User: What surface does this antibody Fv cover on its target, a DUF503 domain-containing protein from a Chloroflexota bacterium?

Target: MTVVTVLTVELLIFESASLKDKRSVVRSVLQRTRNKFGVAAAEVDDQDDRTRAKLAFAAISSDSQISHANAQKVIEFLERERLDCQLGEVSTETFSL

Starting Fv: VH: EVQLVESGGGLVQPGGSLRLSCAASGFTISSRSMSWVRQAPGKGLEWVATISRNGKYIYYLDSVKGRFTISRDSSKNTLYLQMNSLRAEDTAVYYCAPLIRGAFEYWGQGTLVTVSS VL: DIQMTQSPSSLSASVGDRVTITCKASQNVYNLLAWYQQKPGKAPKTLIYLADILHTGVPSRFSGSGSGTDFTLTISSLQPEDFATYFCLQSDGSTMTFGQGTKVEIK

Structure prediction before any mutation:
Amino acid sequence: MTVVTVLTVELLIFESASLKDKRSVVRSVLQRTRNKFGVAAAEVDDQDDRTRAKLAFAAISSDSQISHANAQKVIEFLERERLDCQLGEVSTETFSL
Amino acid sequence: EVQLVESGGGLVQPGGSLRLSCAASGFTISSRSMSWVRQAPGKGLEWVATISRNGKYIYYLDSVKGRFTISRDSSKNTLYLQMNSLRAEDTAVYYCAPLIRGAFEYWGQGTLVTVSS
Amino acid sequence: DIQMTQSPSSLSASVGDRVTITCKASQNVYNLLAWYQQKPGKAPKTLIYLADILHTGVPSRFSGSGSGTDFTLTISSLQPEDFATYFCLQSDGSTMTFGQGTKVEIK
């Protein structure tokens, strides 16, 4: 059984001086979450917005509890992040394939 | 205009205590992660402690953990560092600074702590 | 802990020179690297954050580059006010680590 938990988050990037500034923050978040948690990660909306980003993460497992727990680890990591990214809207959805 | 004013430094004997204060103006202290950074005379910079924007996450340099406590009072817009069990190696100028995007946005003037017999 | 090795520890240069300072991290810190300038008796001043983004009000002769473990601060044409000590800072870990500093002196 293949289970996928998709986590969608809004990041608020305080006092961003430029779109380059925002994109540097987002690149760092995506790279770190991939490396630390082994999730797929992408910016999925608001690419041209200087102060916010919509990100999506996918955790795959044979067990829905494990895939959900991995998505929760990403949420907790983002909450502790010192990059001045505040979490906005957060949603999760789990799919059985 | 952002200003950060550290105070509370002085001469103290080993094993003593001091409380440092950092009064902030020009921004709300709870809108930033806040840190203490120190610099021993003639030496480089050393990060000491950070309190996150929501106050939920607090980090310390290993050598000060258990002896120092970072805190803040949002109603006074002031950051604190309670320093207990002071040692000679804690002698330094102590700066407070807000953290944004992995960097210290502004720095205060610093307050000198001297730990000496 | 993440160690930051900064080089050189000091250098002498003339007004107008191109100056290059490097920092090397003991492990991947991604782009979480900042550069600071400090003059004697003064608090540090932020030059660059996120490896290559100039802090507001910093002259364009300053630039940062690098990612991962190897980072460079460049001053394209040194001015009299640039004689100072420069520090890098990593902020990826639960702790933050400064390099030991590079003193830039008048030749």
């Amino acid at each position: 059984m293949t289970v996928v938990t998709v986590l969608t988050v809004e990041l608020l990037i305080f006092e961003s001086a430029s779109l380059k500034d925002k994109r540097s923050v987002v690149r760092s978040v995506l790279q770190r979450t991939r490396n630390k948690f082994g999730v797929a990660a992408a910016e999925v909306d608001d690419q041209d917005d200087r102060t916010r980003a919509k990100l999506a993460f996918a955790a795959i497992s044979s067990d829905s509890q494990i895939s959900h727990a991995n998505a929760q680890k990403v949420i907790e990591f983002l909450e502790r992040e010192r990059l001045d990214c505040q979490l906005g809207e957060v949603s999760t959805e789990t799919f059985s394939l | 205009e952002v200003q950060l004013v550290e105070s509370g430094g002085g001469l103290v004997q080993p094993g003593g205590s001091l409380r440092l204060s950092c009064a902030a103006s020009g921004f709300t202290i709870s809108s930033r992660s806040m840190s203490w950074v120190r610099q021993a005379p003639g030496k480089g910079l050393e990060w000491v402690a950070t309190i996150s924007r929501n106050g939920k996450y607090i980090y310390y340099l290993d050598s000060v953990k258990g002896r120092f406590t970072i805190s803040r009072d949002s109603s006074k817009n002031t950051l604190y560092l309670q320093m207990n069990s002071l040692r000679a190696e804690d002698t330094a100028v102590y700066y407070c600074a807000p953290l944004i995007r992995g960097a210290f946005e502004y720095w205060g003037q610093g307050t000198l702590v001297t730990v000496s017999s | 802990d993440i160690q930051m090795t900064q080089s050189p520890s000091s250098l002498s240069a003339s007004v107008g020179d191109r100056v290059t300072i490097t920092c090397k991290a003991s492990q991947n810190v991604y782009n979480l690297l900042a550069w600071y300038q400090q003059k004697p008796g003064k608090a540090p001043k932020t030059l660059i954050y996120l490896a290559d983004i100039l802090h507001t009000g910093v002259p364009s002769r300053f630039s940062g580059s690098g990612s991962g473990t190897d980072f460079t601060l460049t001053i394209s044409s040194l001015q009299p006010e640039d004689f100072a000590t420069y520090f890098c800072l990593q902020s990826d870990g639960s702790t933050m680590t400064f390099g030991q500093g590079t003193k830039v002196e008048i030749k």

Reply: The light chain lies mainly along a helical face spanning target Asp21 to Asn35, and the heavy chain meets loops around target Phe14 and Asp84. Numbering is sequential along each chain. All structures and binding effects here are computed predictions, with no experimental measurements behind them.

User: Each variant builds on the best design so far, the incumbent. Is heavy R53K with light D52E bad news for binding?

Reply: Yes, predicted binding is worse. Heavy Arg53 in CDR-H2 rests against target Phe14, while light Asp52 in CDR-L2 has no stable contact. The variant cannot be placed reliably, so the cause is unclear.

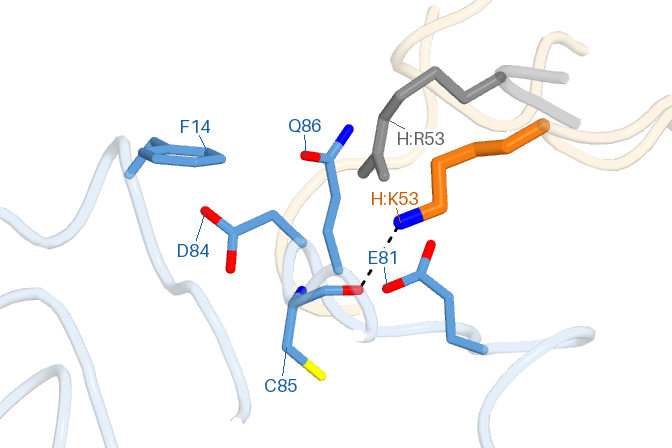
Heavy R53K near target Phe14 and Glu81, with the old side chain gray, the new orange and target residues blue. Here and below, any dashes link polar atoms that lie close in one sampled model; the text goes by what most predictions agree on, which may be fewer bonds.

User: Do light Y30D and S91R hurt?

Reply: Yes, modelled binding suffers. Light Tyr30 in CDR-L1 lies across target Gln31, Arg32 and Asn35, while light Ser91 in CDR-L3 grazes target Arg82. Losing the ring or bringing arginines together could hurt, but the variant's pose is uncertain.

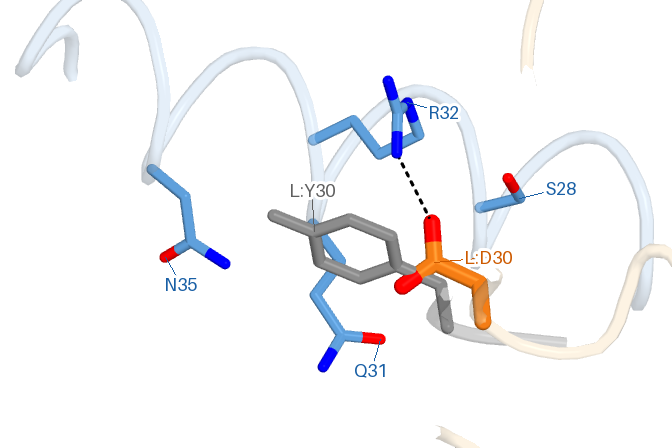
Light Y30D near target Gln31, Arg32 and Asn35.

User: Could heavy E105N with light S91D cost some grip?

Reply: No, the predicted grip stays about the same, and the incumbent remains. Heavy Asn105 in CDR-H3 removes a like charge near target Glu15, and light Asp91 pairs with target Arg82. However, light Asp92 loses its salt bridge to target Arg32, perhaps offsetting those gains.

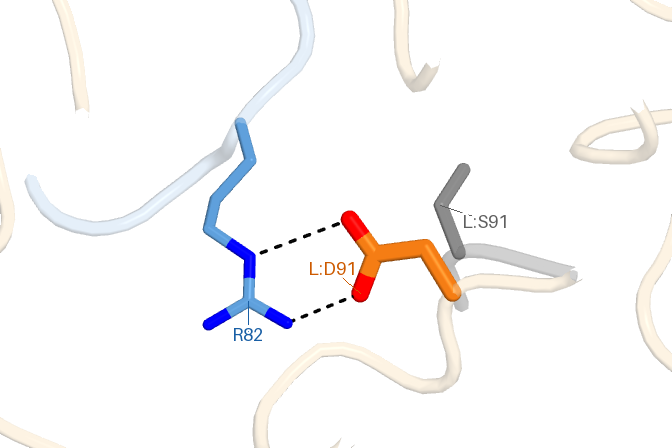
Light S91D beside target Arg82.

User: Is light G93D bad news?

Reply: No, it is predicted to be good news, and becomes the incumbent. The CDR-L3 glycine's backbone hydrogen bond to target Arg82 disappears and the aspartate finds no lasting partner, so the contacts leave the gain unexplained.

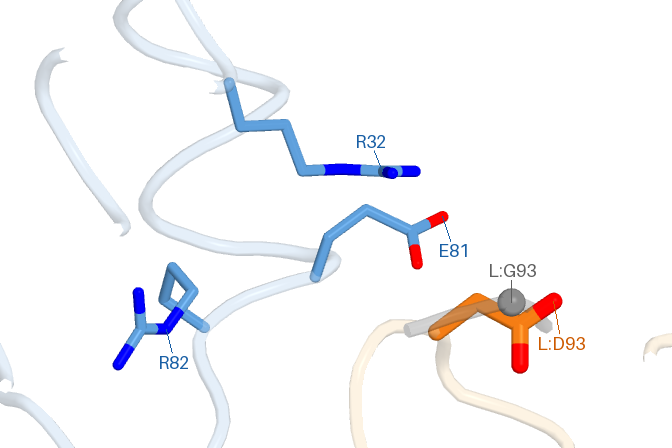
Light G93D near target Arg32, Glu81 and Arg82.

User: Does binding suffer with heavy Y57M and light L50A?

Reply: Yes, computed binding falls. In CDR-H2, methionine keeps the tyrosine's contact with target Arg80 but loses Glu79. In CDR-L2, alanine scarcely reaches target Ser24, where leucine packs. Thinner packing at either site may be responsible.

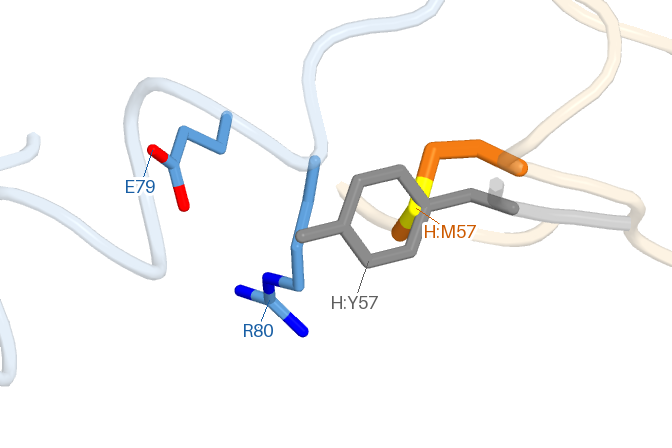
Heavy Y57M beside target Glu79 and Arg80.

User: Could heavy I100Y with light H55L loosen the grip?

Reply: No, the modelled grip tightens, and both carry forward. In CDR-H3, isoleucine only leans on target Glu15, whereas tyrosine adds hydrogen bonds to its backbone and to target Asp21. Heavy Arg101 also gains a salt bridge to target Asp84. Light position 55 in CDR-L2 has no stable contact either way, though neither substitution is isolated.

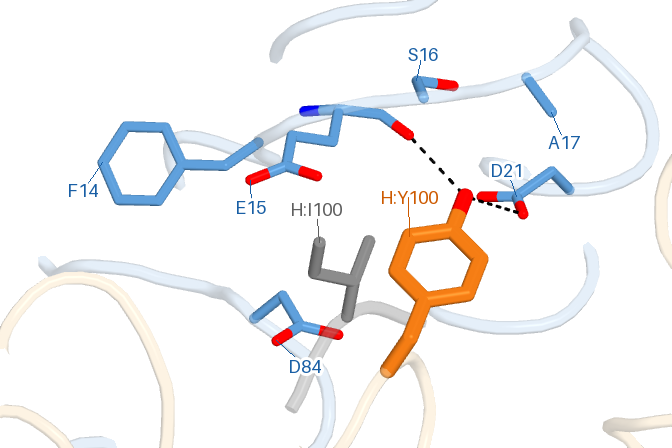
Heavy I100Y near target Glu15, Asp21 and Asp84.

User: Are heavy Y100P and light N31Y bad news?

Reply: Yes, very bad in the predictions. Proline touches target Arg82 but loses the tyrosine's hydrogen bonds, and neighbouring heavy Arg101 loses contacts too, suggesting a distorted loop. Light Tyr31 in CDR-L1 trades hydrogen bonds with target Ser24 and Ser28 for packing against Arg27 and Gln31.

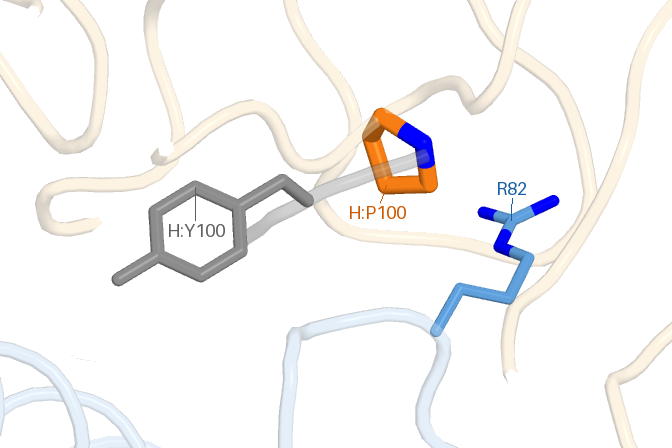
Heavy Y100P near target Arg82, with the old binder laid onto the new pose.

User: Do heavy R53M and Y100H hurt?

Reply: Yes, predicted binding drops. Methionine retains the contact with target Phe14, but histidine bonds to target Asp84 instead of Glu15 and Asp21. Light-chain contacts with target Ser24 and Leu83 also lapse, so the cost may be spread out.

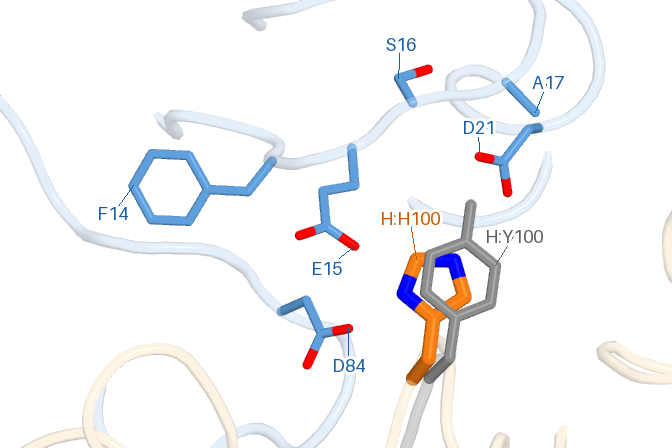
Heavy Y100H near target Glu15, Asp21 and Asp84.

User: Could light L50T cost some grip?

Reply: Yes, the computed grip loosens. Threonine hydrogen-bonds to target Ser24 where leucine packs, and light Leu32 loses target Leu83. Together with the alanine variant, this suggests that a larger nonpolar side chain suits this spot.

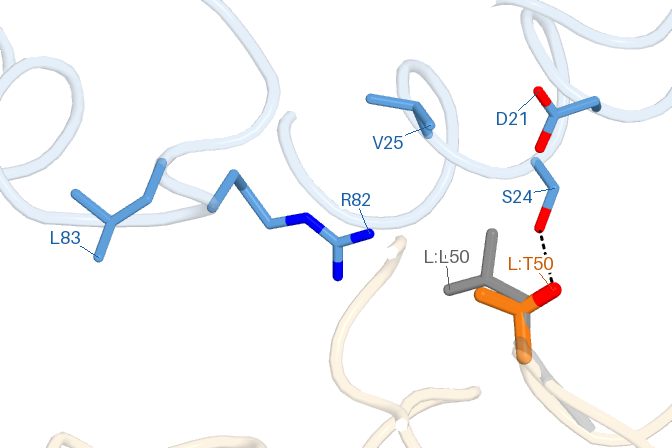
Light L50T near target Ser24, Val25 and Leu83.

User: Are heavy Y57Q and R101H bad news?

Reply: Yes, predicted binding is far worse. Heavy Tyr57 covers target Glu79 and Arg80, while heavy Arg101 in CDR-H3 bridges target Asp21 and Asp84 and lies against Val25. The shorter replacements may not sustain those contacts, but there is no trustworthy pose to check.

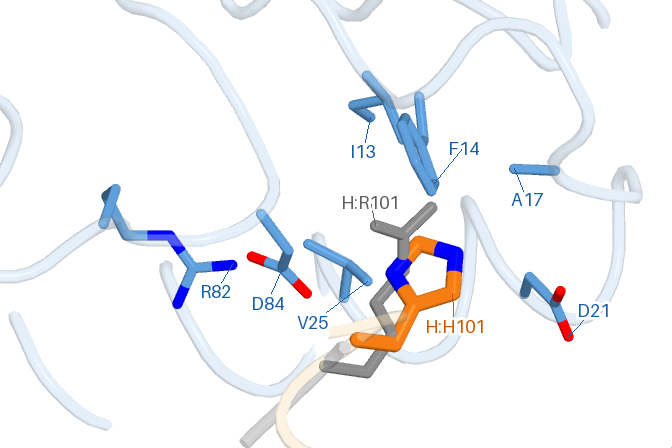
Heavy R101H near target Asp21, Val25 and Asp84.

User: Does binding suffer with light D92Y and T95P?

Reply: Yes, modelled binding suffers badly. Light Asp92 now pairs with target Lys36, and light Thr95 brushes target Arg82. Removing the charge or constraining CDR-L3 with proline might explain it, though the variant's placement is unreliable.

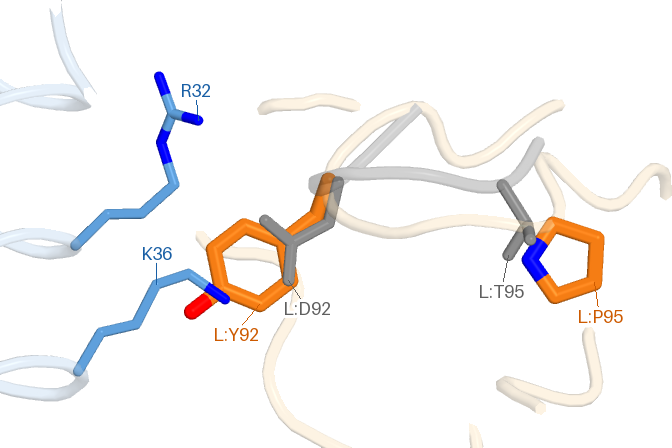
Light D92Y and T95P near target Arg32 and Lys36, with the variant laid onto the earlier pose.

User: Could heavy R32K with light N31D weaken the grip?

Reply: Yes, the predicted grip weakens. Lysine preserves the CDR-H1 salt bridge to target Glu15. Light Asp31 keeps target Ser28 and gains a bridge to Arg27, but gives up the Ser24 backbone. Light Ser91 also releases target Arg82, and these losses may outweigh the new bridge.

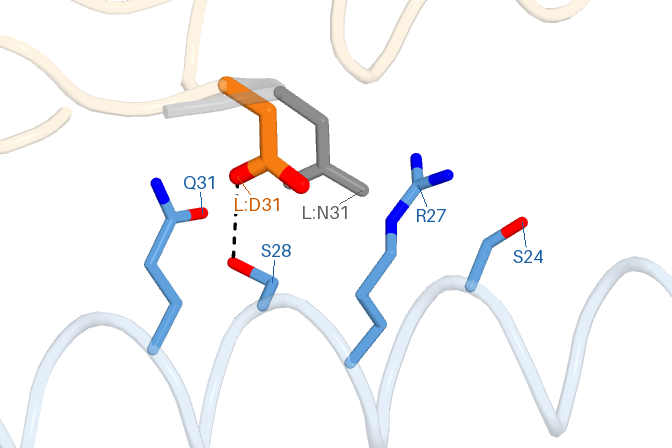
Light N31D near target Ser24, Arg27 and Ser28.

User: Is light L32W bad news?

Reply: Yes, the predicted loss is large. This CDR-L1 leucine nestles against target Arg32 and Leu83, whereas tryptophan leaves Leu83 for Ser28. Heavy Arg101 and Gly102 lose bonds to the target backbone at Leu83 and Arg82, suggesting that the bulky ring disturbs the neighbouring fit.

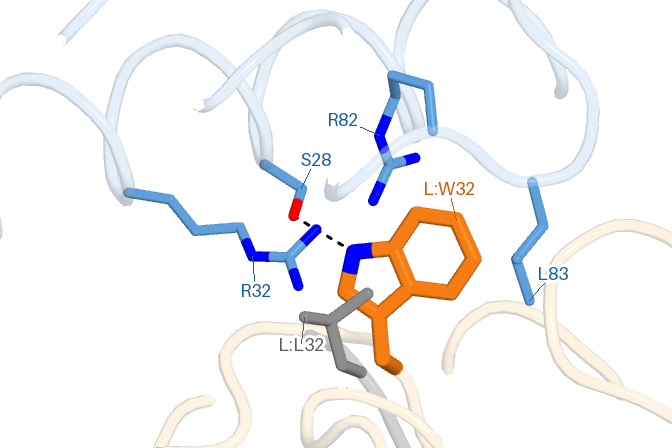
Light L32W near target Ser28, Arg32 and Leu83.

User: Do heavy Y100W and light L32M hurt?

Reply: No, the computed effect is about neutral, so the incumbent stays. Flexible methionine preserves leucine's packing against target Arg32 and Leu83. Tryptophan exchanges target Glu15 and Asp21 for Asp84, possibly an even trade.

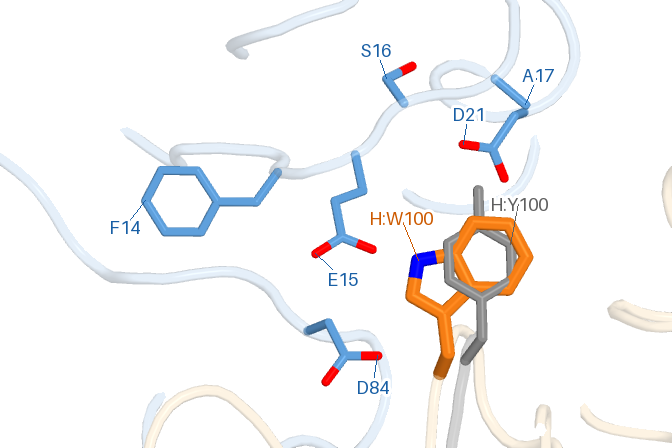
Heavy Y100W near target Glu15, Asp21 and Asp84.

User: Could light S91L cost some grip?

Reply: Yes, the modelled grip loosens sharply. Serine's backbone bond to target Arg82 vanishes, and leucine finds no steady partner. Heavy Tyr100 and Arg101 also lose hydrogen bonds, so the disturbance appears to spread into CDR-H3.

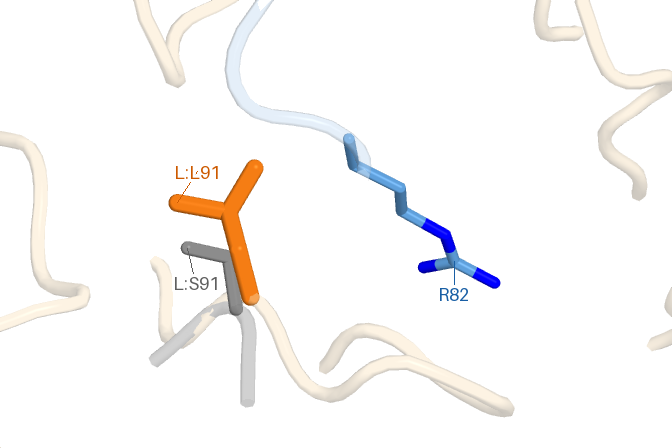
Light S91L beside target Arg82.

User: Is heavy R101F with light S91Y bad news?

Reply: No, it is good news for predicted binding, and both join the incumbent. Phenylalanine gives up arginine's salt bridges but settles against target Ile13, Ala17, Asp21 and Val25, keeping the backbone bond to Asp84. Light Tyr91 trades a bond to target Arg82 for contact with Leu83. Covering this largely nonpolar surface plausibly outweighs the polar losses, though credit cannot be divided.

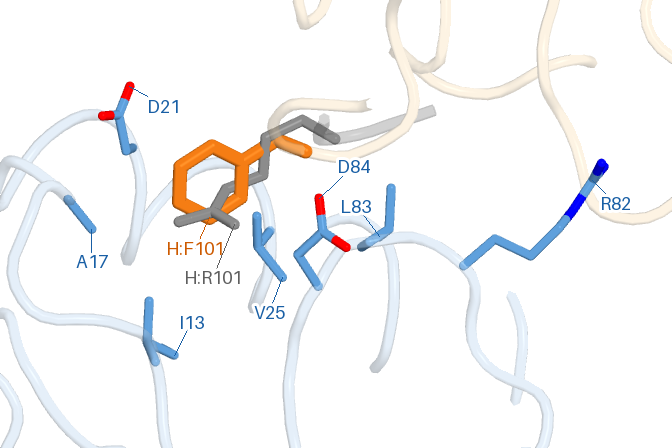
Heavy R101F among target Ile13, Ala17, Asp21 and Val25.

User: Does the reversal, light D93G, hurt?

Reply: Yes, computed binding falls steeply. Either residue only skims the target near Arg80, so direct contacts explain little. Light Asp92 loses its current bridge to target Arg32, hinting that light Asp93 supports the loop's shape or its attraction to this basic patch.

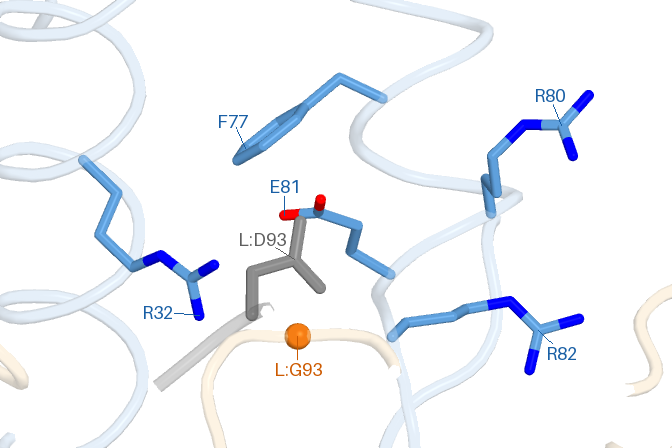
Light D93G near target Arg32, Arg80 and Arg82.

User: Could light D92E and S94D loosen the grip?

Reply: No, the predicted grip tightens, and both are kept. Where aspartate pairs with target Arg32, the longer light Glu92 reaches both Arg32 and Lys36. Light Asp94 replaces serine's backbone bond to target Arg82 with a salt bridge. Better charge matching probably helps, through either or both.

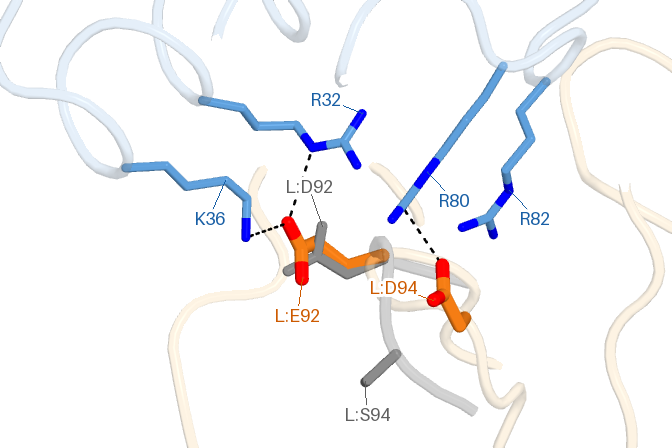
Light D92E and S94D near target Arg32, Lys36 and Arg82.

User: Which design is best overall?

Reply: The last incumbent is, with far better predicted binding than the start and a confidently modelled interface. It carries heavy I100Y and R101F, plus light H55L, S91Y, D92E, G93D and S94D.

Final Fv: VH: EVQLVESGGGLVQPGGSLRLSCAASGFTISSRSMSWVRQAPGKGLEWVATISRNGKYIYYLDSVKGRFTISRDSSKNTLYLQMNSLRAEDTAVYYCAPLYFGAFEYWGQGTLVTVSS VL: DIQMTQSPSSLSASVGDRVTITCKASQNVYNLLAWYQQKPGKAPKTLIYLADILLTGVPSRFSGSGSGTDFTLTISSLQPEDFATYFCLQYEDDTMTFGQGTKVEIK

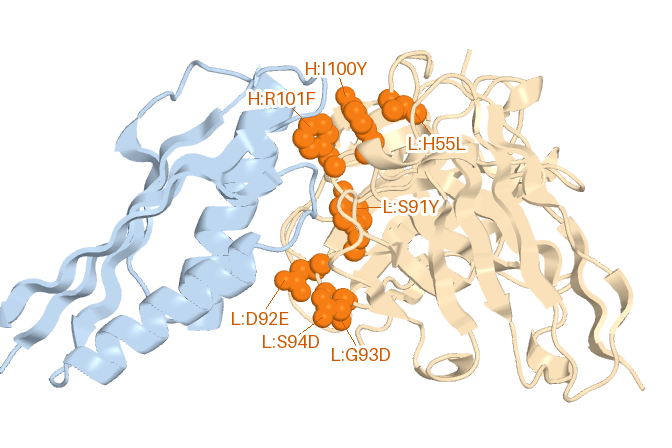
The final complex, target pale blue and binder pale orange, with side chains that differ from the start as orange spheres.

User: What does this target want from a binder?

Reply: The predictions favor nonpolar packing bordered by acids. Heavy Phe101 covers the patch around target Ile13 and Val25, while light Tyr91 and Leu32 meet target Leu83. Acidic side chains at light 92 to 94 suit target Arg32, Lys36 and Arg82, with light Asp93 the only one tested alone.

Along the helix, they favor keeping aromatic light Tyr30, hydrogen-bonding Asn31 and nonpolar Leu50. They also favor tyrosines at heavy 57 and 100, although that evidence comes from paired substitutions and Tyr100 is not among the final contacts.

They disfavor tryptophan at light 32, threonine at light 50, leucine at light 91 and glycine at light 93. Variants with proline at heavy 100 or light 95 also fare badly, and a new salt bridge or hydrogen bond is no assurance of better predicted binding when neighbouring contacts are lost.